# Reading a nanobody interface on ribosome-binding factor A

A phenylalanine stands out on a helix of this target, a greasy aromatic ring on a surface otherwise rich in charge. Much of what follows concerns how a binder covers that ring while answering the charges around it. The target is ribosome-binding factor A from *Halorhodospira halophila*, and the binder is a nanobody. No binding has been measured here: every structure and every effect below is a computed prediction.

Target sequence: MAKDYPRSRRIAEQLRRELAEVIRDDVDDPRVGSVTISEVQVSRDLAHATVYVTVLGAEAAEAQAGIDILNKAHGFLRSQVARRIRAKRTPSLRFLHDTAFDRGARLSALIDEVAPPPADDEPSKE

Starting nanobody: EVQLQASGGGFVQPGGSLRLSCAASGATVSDYVVGWFRQAPGKEREFVSAIAMGDIRMHYYADSVKGRFTISRDNSKNTVYLQMNSLRAEDTATYYCAWGPWDLIDEDKLYWGQGTQVTVSS

Backbone model:
Amino acid sequence: MAKDYPRSRRIAEQLRRELAEVIRDDVDDPRVGSVTISEVQVSRDLAHATVYVTVLGAEAAEAQAGIDILNKAHGFLRSQVARRIRAKRTPSLRFLHDTAFDRGARLSALIDEVAPPPADDEPSKE
Amino acid sequence: EVQLQASGGGFVQPGGSLRLSCAASGATVSDYVVGWFRQAPGKEREFVSAIAMGDIRMHYYADSVKGRFTISRDNSKNTVYLQMNSLRAEDTATYYCAWGPWDLIDEDKLYWGQGTQVTVSS
């Protein structure tokens, strides 16, 4: 079995937990808002993490402004998470707004990856 | 190019307080992070606290100092302060400030100031 696959899932779960705490406790910039981490995806080489977030009560533009601040400060956030999980390698971070549409597109792509060949189908609906 | 001056160390009894300062001078830096580190004799250097400078507002504390230490900044003076309250014997160390663009993990790429000694003893 590939050892790297279980490790990337383990790191993603650790990142989800630790990033949520760091963002809640250590980010006092008011432009970021009330962030919730919905999913973390870590690359197979463990070098990169994509962090999907939602922002409670924020319109899309307001949510994106807060996410832009998180991305500008990604190194700071990465360094604090690295200290909490004590890993020799901590993935670089990028933050994306997790909209309901984008989440549906990811689920549809995942289902297509594991499902039998379809007869005829549309890729997704809103 | 960038010069960091840490100051404010001294001798204090347990339960006492000290305020450290880290002032930066030299080339202009728009956005960066200042971190406090400490090293006791015979021990590895450990992270204490960090704060973002410039526009973004973020800070962080090591678990061992949360609730006792407060980091703050004065962007107009390019200065960071570490208010250390409820000091304990295990806080005895040489305290260093360091800065980097946003990533404090790779200590070899940080710019380090001179240390200031903090001694907590009866």

Numbers simply count along each chain. The phenylalanine is target F76. In the starting model, binder V33 in CDR1, A50 and M58 in CDR2 and W102 in CDR3 all pack against it. On one side lie the target's acidic loop residues D28 and D29, which meet binder R57. On the other lie basic residues: R31 and K72 near binder D55, and R78 near binder D103. Each variant below starts from the working design, the best one so far.

## W102K and L104H

Both swaps sit in CDR3. W102 packs on target A73, G75 and F76 and pairs with F76 backbone to backbone, while L104 only grazes S79 and R83. Now, when it comes to W102K with L104H, predicted binding to the target gets much worse. The model no longer settles on a placement for the binder, so there are no new contacts to read. A likely reason is that lysine gives up the aromatic surface and adds positive charge beside an already basic helix. The working design is unchanged.

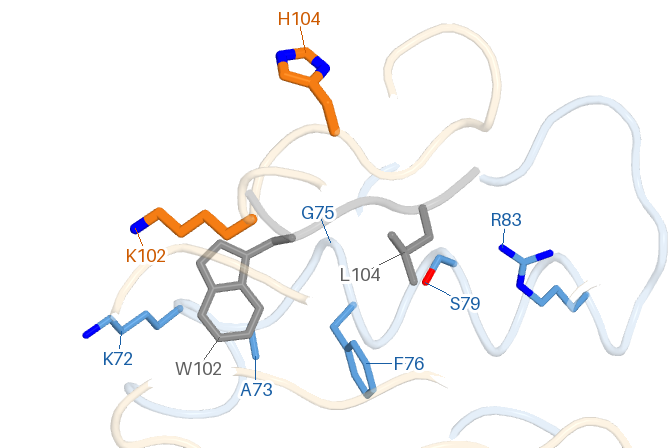
W102K and L104H laid onto the earlier design's pose, with the old side chains gray, the new ones orange and target residues including F76, S79 and R83 blue. Throughout, dashed lines are the polar contacts of just the one model drawn; the text counts only contacts that most of the models share.

## I51S and I105L

I51, in CDR2, makes only slight contact with F76. I105, in CDR3, packs on target R78, S79 and A82. Think of I51S with I105L as a predicted upgrade to binding, and both swaps carry forward. S51 and L105 keep the contacts of the residues they replace. The changes are in their neighbors: A52 now packs on F76, I56 reaches A73 and M58 reaches L77, while W102 lets go of A73. This fuller greasy contact may explain the gain, but the pair is not separated.

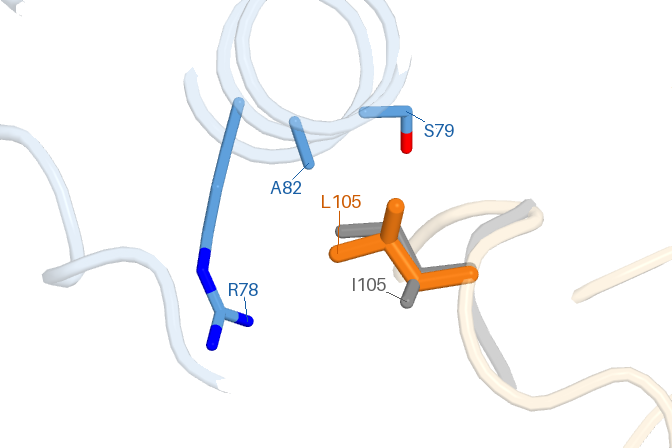
I105L beside target residues R78, S79 and A82.

## A52S and R57N

In CDR2, A52 packs on F76. R57 pairs backbone to backbone with D28 and D29 and also packs on them and on P30. A52S with R57N probably impairs binding, according to the model, so neither swap is kept. S52 still packs on F76, and N57 keeps its backbone pairing with D28 and D29. Only the contact with P30 disappears, which is too little to explain the drop with any confidence.

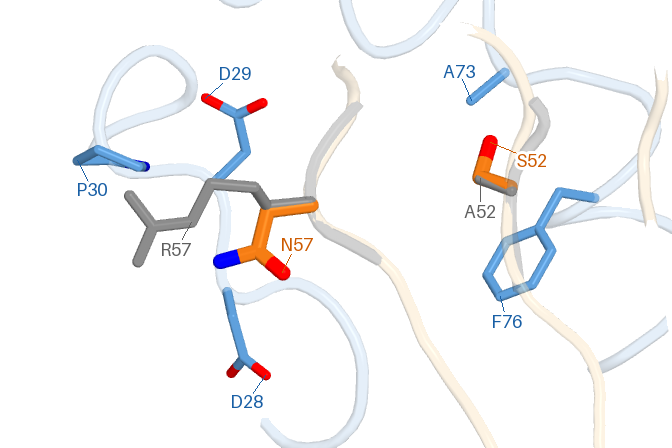
A52S and R57N near target residues D28, D29, P30 and F76.

## D103E and L104F

At this stage D103 packs on G75, and the backbone of L104 hydrogen-bonds to R83. Relative to the working design, D103E with L104F does not alter the predicted association with the target, and the design stays as it was. E103 still packs on G75 and forms a salt bridge with R78. F104 bonds through its backbone to S79 as well as R83. The acidic charge is retained, which probably helps this variant hold level.

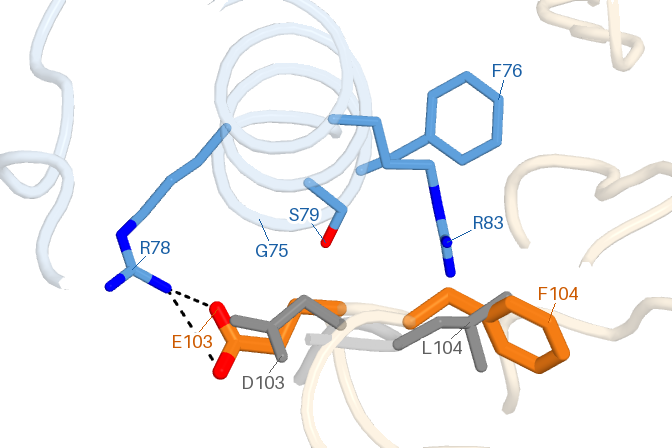
D103E and L104F near target residues G75, R78, S79 and R83.

## A52K, M58F, D103S and L104N

A52 packs on F76. M58 lies across V27, I69, L70, A73, F76 and L77, a broad greasy patch. D103 packs on G75, and L104 offers its backbone to R83. Predicted binding of the target after these four swaps deteriorates badly, and none is retained. The binder has no dependable position in the model. Placing a long, charged lysine where a small alanine meets F76 is a plausible problem, but four changes at once leave the blame shared.

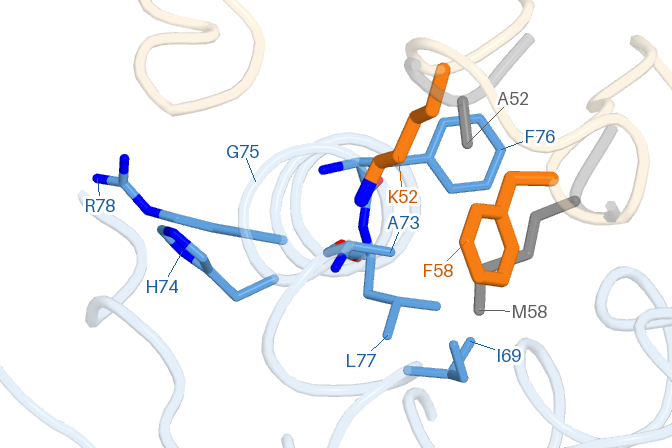
A52K and M58F laid onto the earlier design's pose, near target residues I69, A73, F76 and L77.

## A50V and R57S

A50 lightly touches F76 and Q80, and R57 runs along D28, D29 and P30. Now, when it comes to A50V with R57S, predicted binding gets worse, and the working design stands. V50 packs on F76, and S57 keeps the backbone pairing while adding a side-chain hydrogen bond to D28. But V33 loses its packing on F76. The bulkier valine at position 50 may be crowding it out.

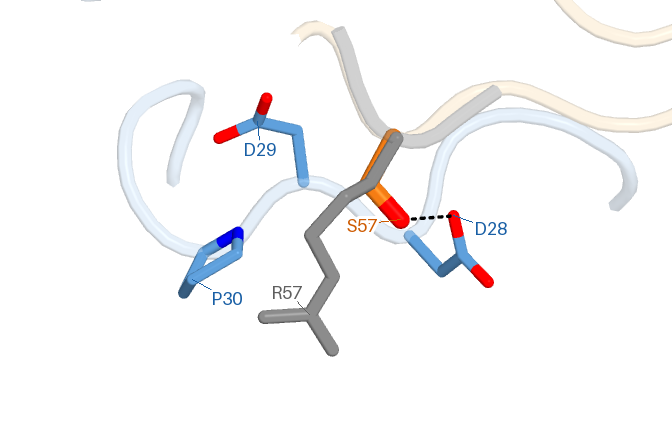
R57S beside target residues D28, D29 and P30.

## I56D and L105F

I56 packs on I69, K72 and A73, and L105 on R78, S79 and A82. Think of I56D with L105F as a steep predicted downgrade to binding; neither swap is adopted. The model loses track of where the binder sits. Aspartate may find a partner in K72, but it is a poor match for I69 and A73, which probably contributes. The larger phenylalanine may matter too.

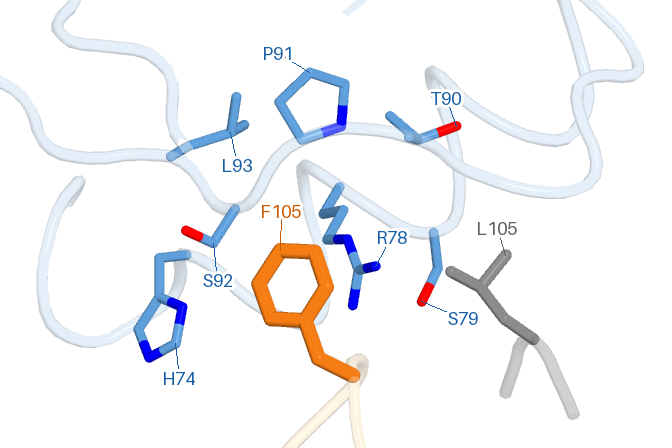
L105F laid onto the earlier design's pose, near target residues R78, S79, T90 and P91.

## I56P, R57T, M58V and D103N

Three of these swaps are consecutive in CDR2: I56 on I69, K72 and A73; R57 on the acidic loop and P30; and M58 on the greasy patch around F76. The fourth removes the charge of D103, which packs on G75. This set probably impairs binding severely in the model, so all four are dropped. No reliable complex emerges. Proline cannot donate a backbone hydrogen bond and stiffens the chain, a likely source of trouble in a strand that pairs with the target through its backbone.

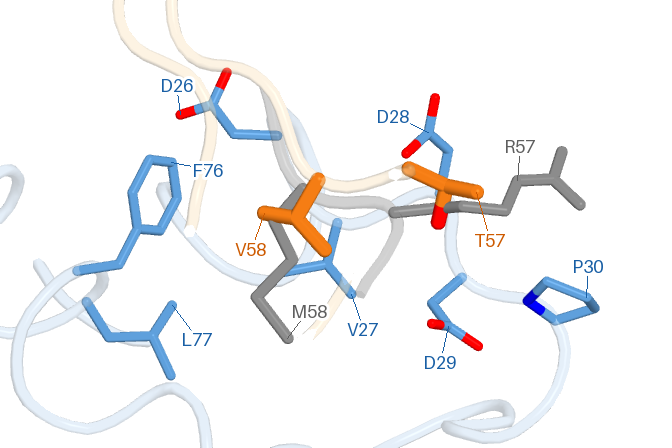
R57T and M58V laid onto the earlier design's pose, near target residues V27, D28, D29 and F76.

## V33L and R57N

V33 packs on F76. R57N appears again, this time without A52S, at the residue lining D28, D29 and P30. Relative to the working design, V33L with R57N strengthens the predicted association with the target, and both swaps carry forward. L33 packs on G75 as well as F76, while N57 keeps its pairing with D28 and D29 and again loses P30. The larger leucine probably covers more of the greasy surface, though the pair is not tested apart.

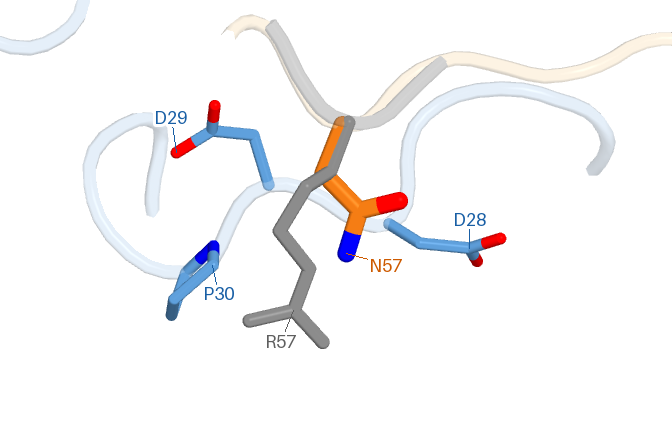
R57N beside target residues D28, D29 and P30.

## D55L, M58L, W102Y and D103A

In the new working design, D55 forms a salt bridge with R31 and D103 one with R78. M58 packs on V27, L70, A73, F76 and L77, while W102 now merely brushes G75. Predicted binding of the target after these four swaps deteriorates sharply, and the working design is kept. The binder can't be placed with confidence. Two acids facing basic residues are gone at once, a likely part of the cause.

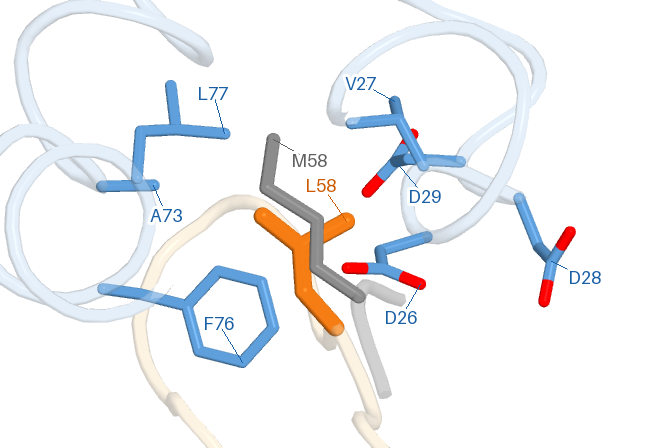
M58L laid onto the earlier design's pose, near target residues V27, A73, F76 and L77.

## D103P and L104F

D103 forms its salt bridge with R78, and L104 bonds through its backbone to S79 and R83. Now, when it comes to D103P with L104F, predicted binding gets far worse, and both swaps are discarded. The modelled complex falls apart. L104F held level beside D103E, so suspicion falls on proline, which lacks the acid's charge and restricts the backbone.

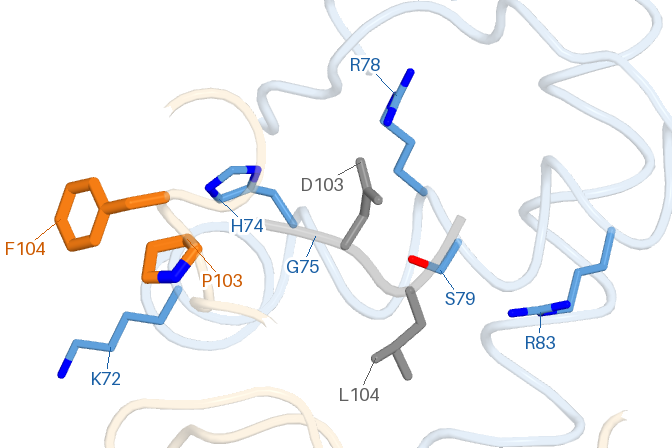
D103P and L104F laid onto the earlier design's pose, near target residues G75, R78, S79 and R83.

## L33P, A50D, D55Y and L105Y

L33 packs on G75 and F76, A50 on F76, and L105 on R78, S79 and A82; D55 holds R31 in a salt bridge. Think of this foursome as a predicted downgrade to binding, and none of it is kept. D50 gains a salt bridge with R83 and a hydrogen bond to Q80, and Y105 reaches T90. Against that, P33 has no lasting contact, Y55 keeps only a backbone hydrogen bond to R31, and L104 loses its bond to R83. The new polar contacts probably don't repay the lost greasy cover and salt bridge.

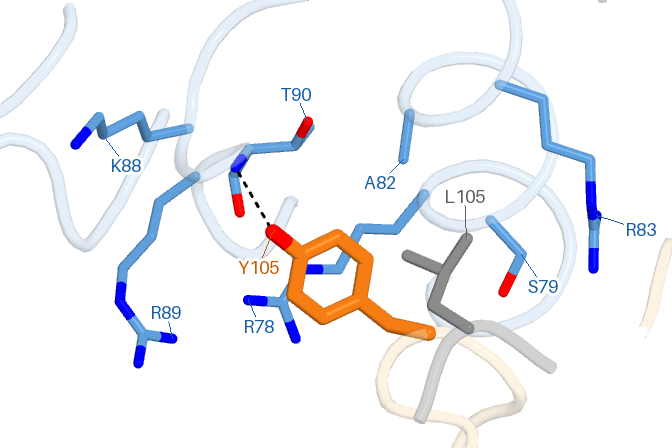
L105Y near target residues R78, S79, A82 and T90.

## L33D and A52Y

L33 packs on G75 and F76, with A52 beside it, also on F76. L33D with A52Y probably impairs binding heavily in the model, so the working design remains. No trustworthy arrangement is left to examine. An acid facing the F76 ring is a poor match, and tyrosine is much bulkier than alanine; either could be responsible.

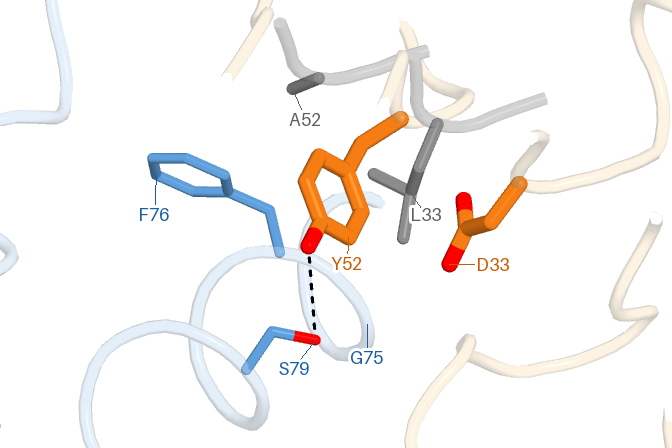
L33D and A52Y near target residues G75, F76 and S79.

## L33S and I56F

L33 covers G75 and F76, while I56 packs on I69, K72 and A73. Relative to the working design, L33S with I56F greatly weakens the predicted association with the target, and neither swap survives. F56 retains all of isoleucine's partners, and W102 regains its backbone pairing with F76. S33, however, hardly meets F76. Small and polar, serine probably leaves the ring underpacked.

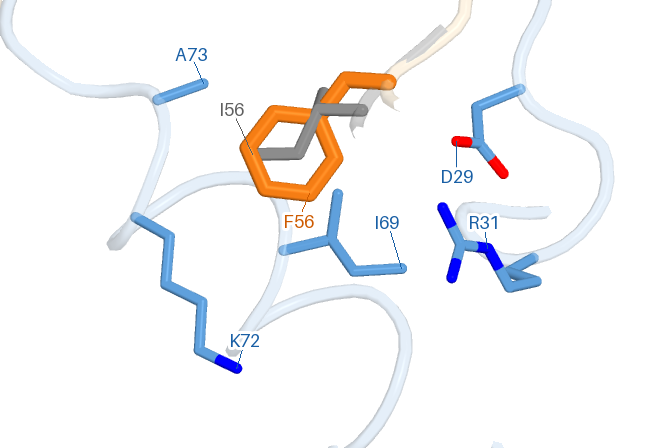
I56F near target residues I69, K72 and A73.

## I56V and W102L

I56 packs on I69, K72 and A73; W102 just brushes G75. Predicted binding of the target after I56V with W102L deteriorates markedly, and the design reverts. V56 keeps only K72. L102 pairs with F76 through its backbone, and D55 gains a salt bridge with K72, but L33 loses G75, A52 loses F76 and L104 loses R83. The shorter valine probably fills the greasy contact less well.

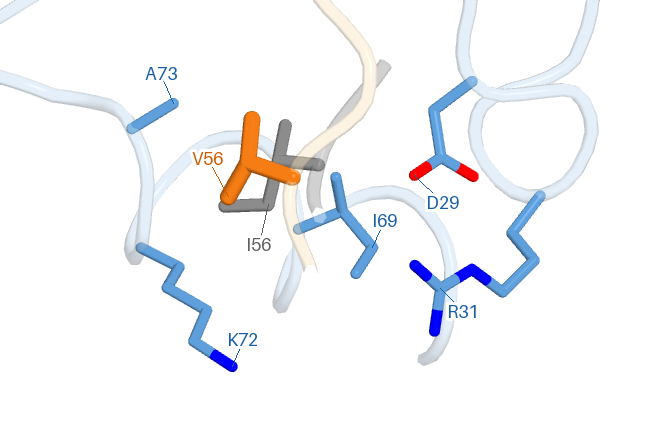
I56V near target residues I69, K72 and A73.

## A52N and I56V

I56V returns, now alongside A52N, at the small residue packed on F76. Now, when it comes to A52N with I56V, predicted binding gets far worse, and both swaps are set aside. N52 only skims A73 and F76, and V56 keeps I69 and K72 but not A73. D55 again gains a salt bridge with K72, without rescuing the variant. Reduced greasy contact is the likely common thread.

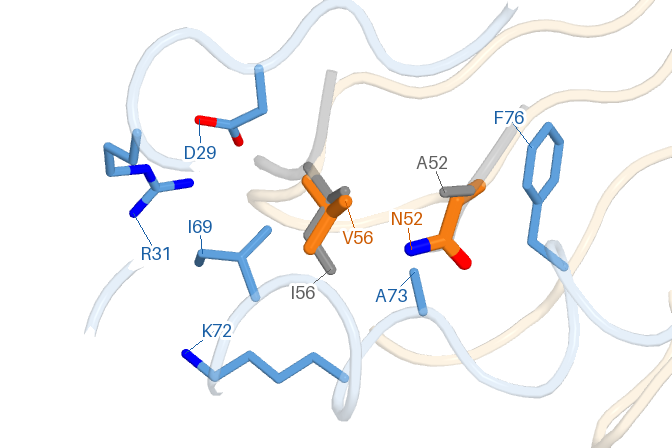
A52N and I56V near target residues I69, K72, A73 and F76.

## S51I, A52S, M53Y and W102D

S51 slightly touches F76, A52 packs on it, M53 skirts K72 and W102 grazes G75. Think of this set as a predicted upgrade to binding, and all four swaps carry forward. S52 still packs on F76, and Y53 and D102 make only light contacts. D55 exchanges its salt bridge with R31 for one with K72 and adds a backbone hydrogen bond to R31. L33 gives up G75, and Y60 gives up F76. These mixed changes don't clearly explain the gain.

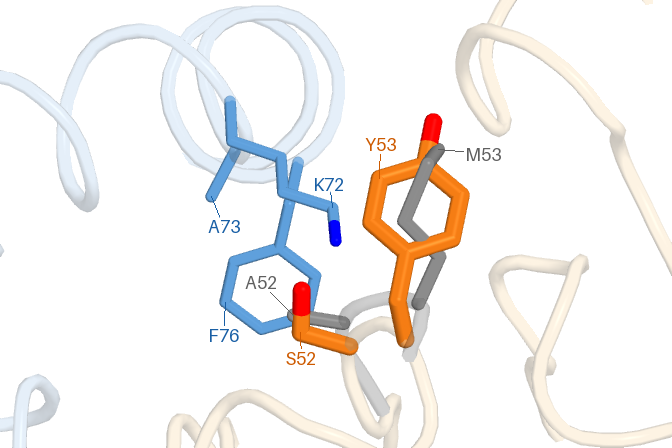
A52S and M53Y near target residues K72, A73 and F76.

## The final design

This last variant is the overall best, predicted to bind far better than the start. It differs by V33L, A52S, M53Y, R57N, W102D and I105L; position 51 is back to isoleucine.

Final nanobody: EVQLQASGGGFVQPGGSLRLSCAASGATVSDYLVGWFRQAPGKEREFVSAISYGDINMHYYADSVKGRFTISRDNSKNTVYLQMNSLRAEDTATYYCAWGPDDLLDEDKLYWGQGTQVTVSS

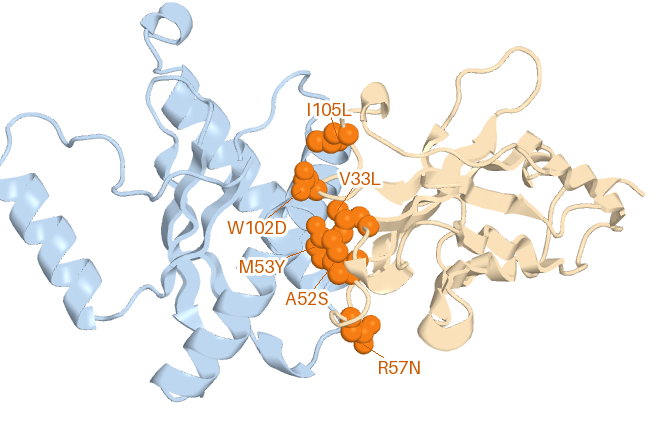
The whole final complex, with the target pale blue, the binder pale orange and the side chains that differ from the start shown as orange spheres.

## What this target wants from a binder

The predictions favor a greasy center over F76, framed by acids that meet the basic residues. At position 33, leucine looks best; proline, aspartate and serine all appear in losing sets. Position 52 favors something small, alanine or serine, with lysine, tyrosine and asparagine all in poor company. Isoleucine at 56 and methionine at 58 look worth keeping, since every set that replaces them fails, even with other greasy residues. Position 50 seems best left as alanine, and leucine at 105 is favored over the bulkier aromatics.

Among the charges, an acid at 103 suits R78: glutamate holds level, while neutral replacements sit in failing sets. Aspartate at 55 can serve R31 or K72. Position 57 matters chiefly for its backbone pairing with D28 and D29, and asparagine is accepted there in the right setting. A52S with R57N loses at first, yet both are in the final design, so context counts. Position 102 tolerates aspartate once tryptophan has little contact left to lose, whereas lysine fails there.

The things to avoid are polar or charged groups at 33, bulk at 52 and proline within the contact loops. Most swaps were tried in company, so these are leanings rather than rules.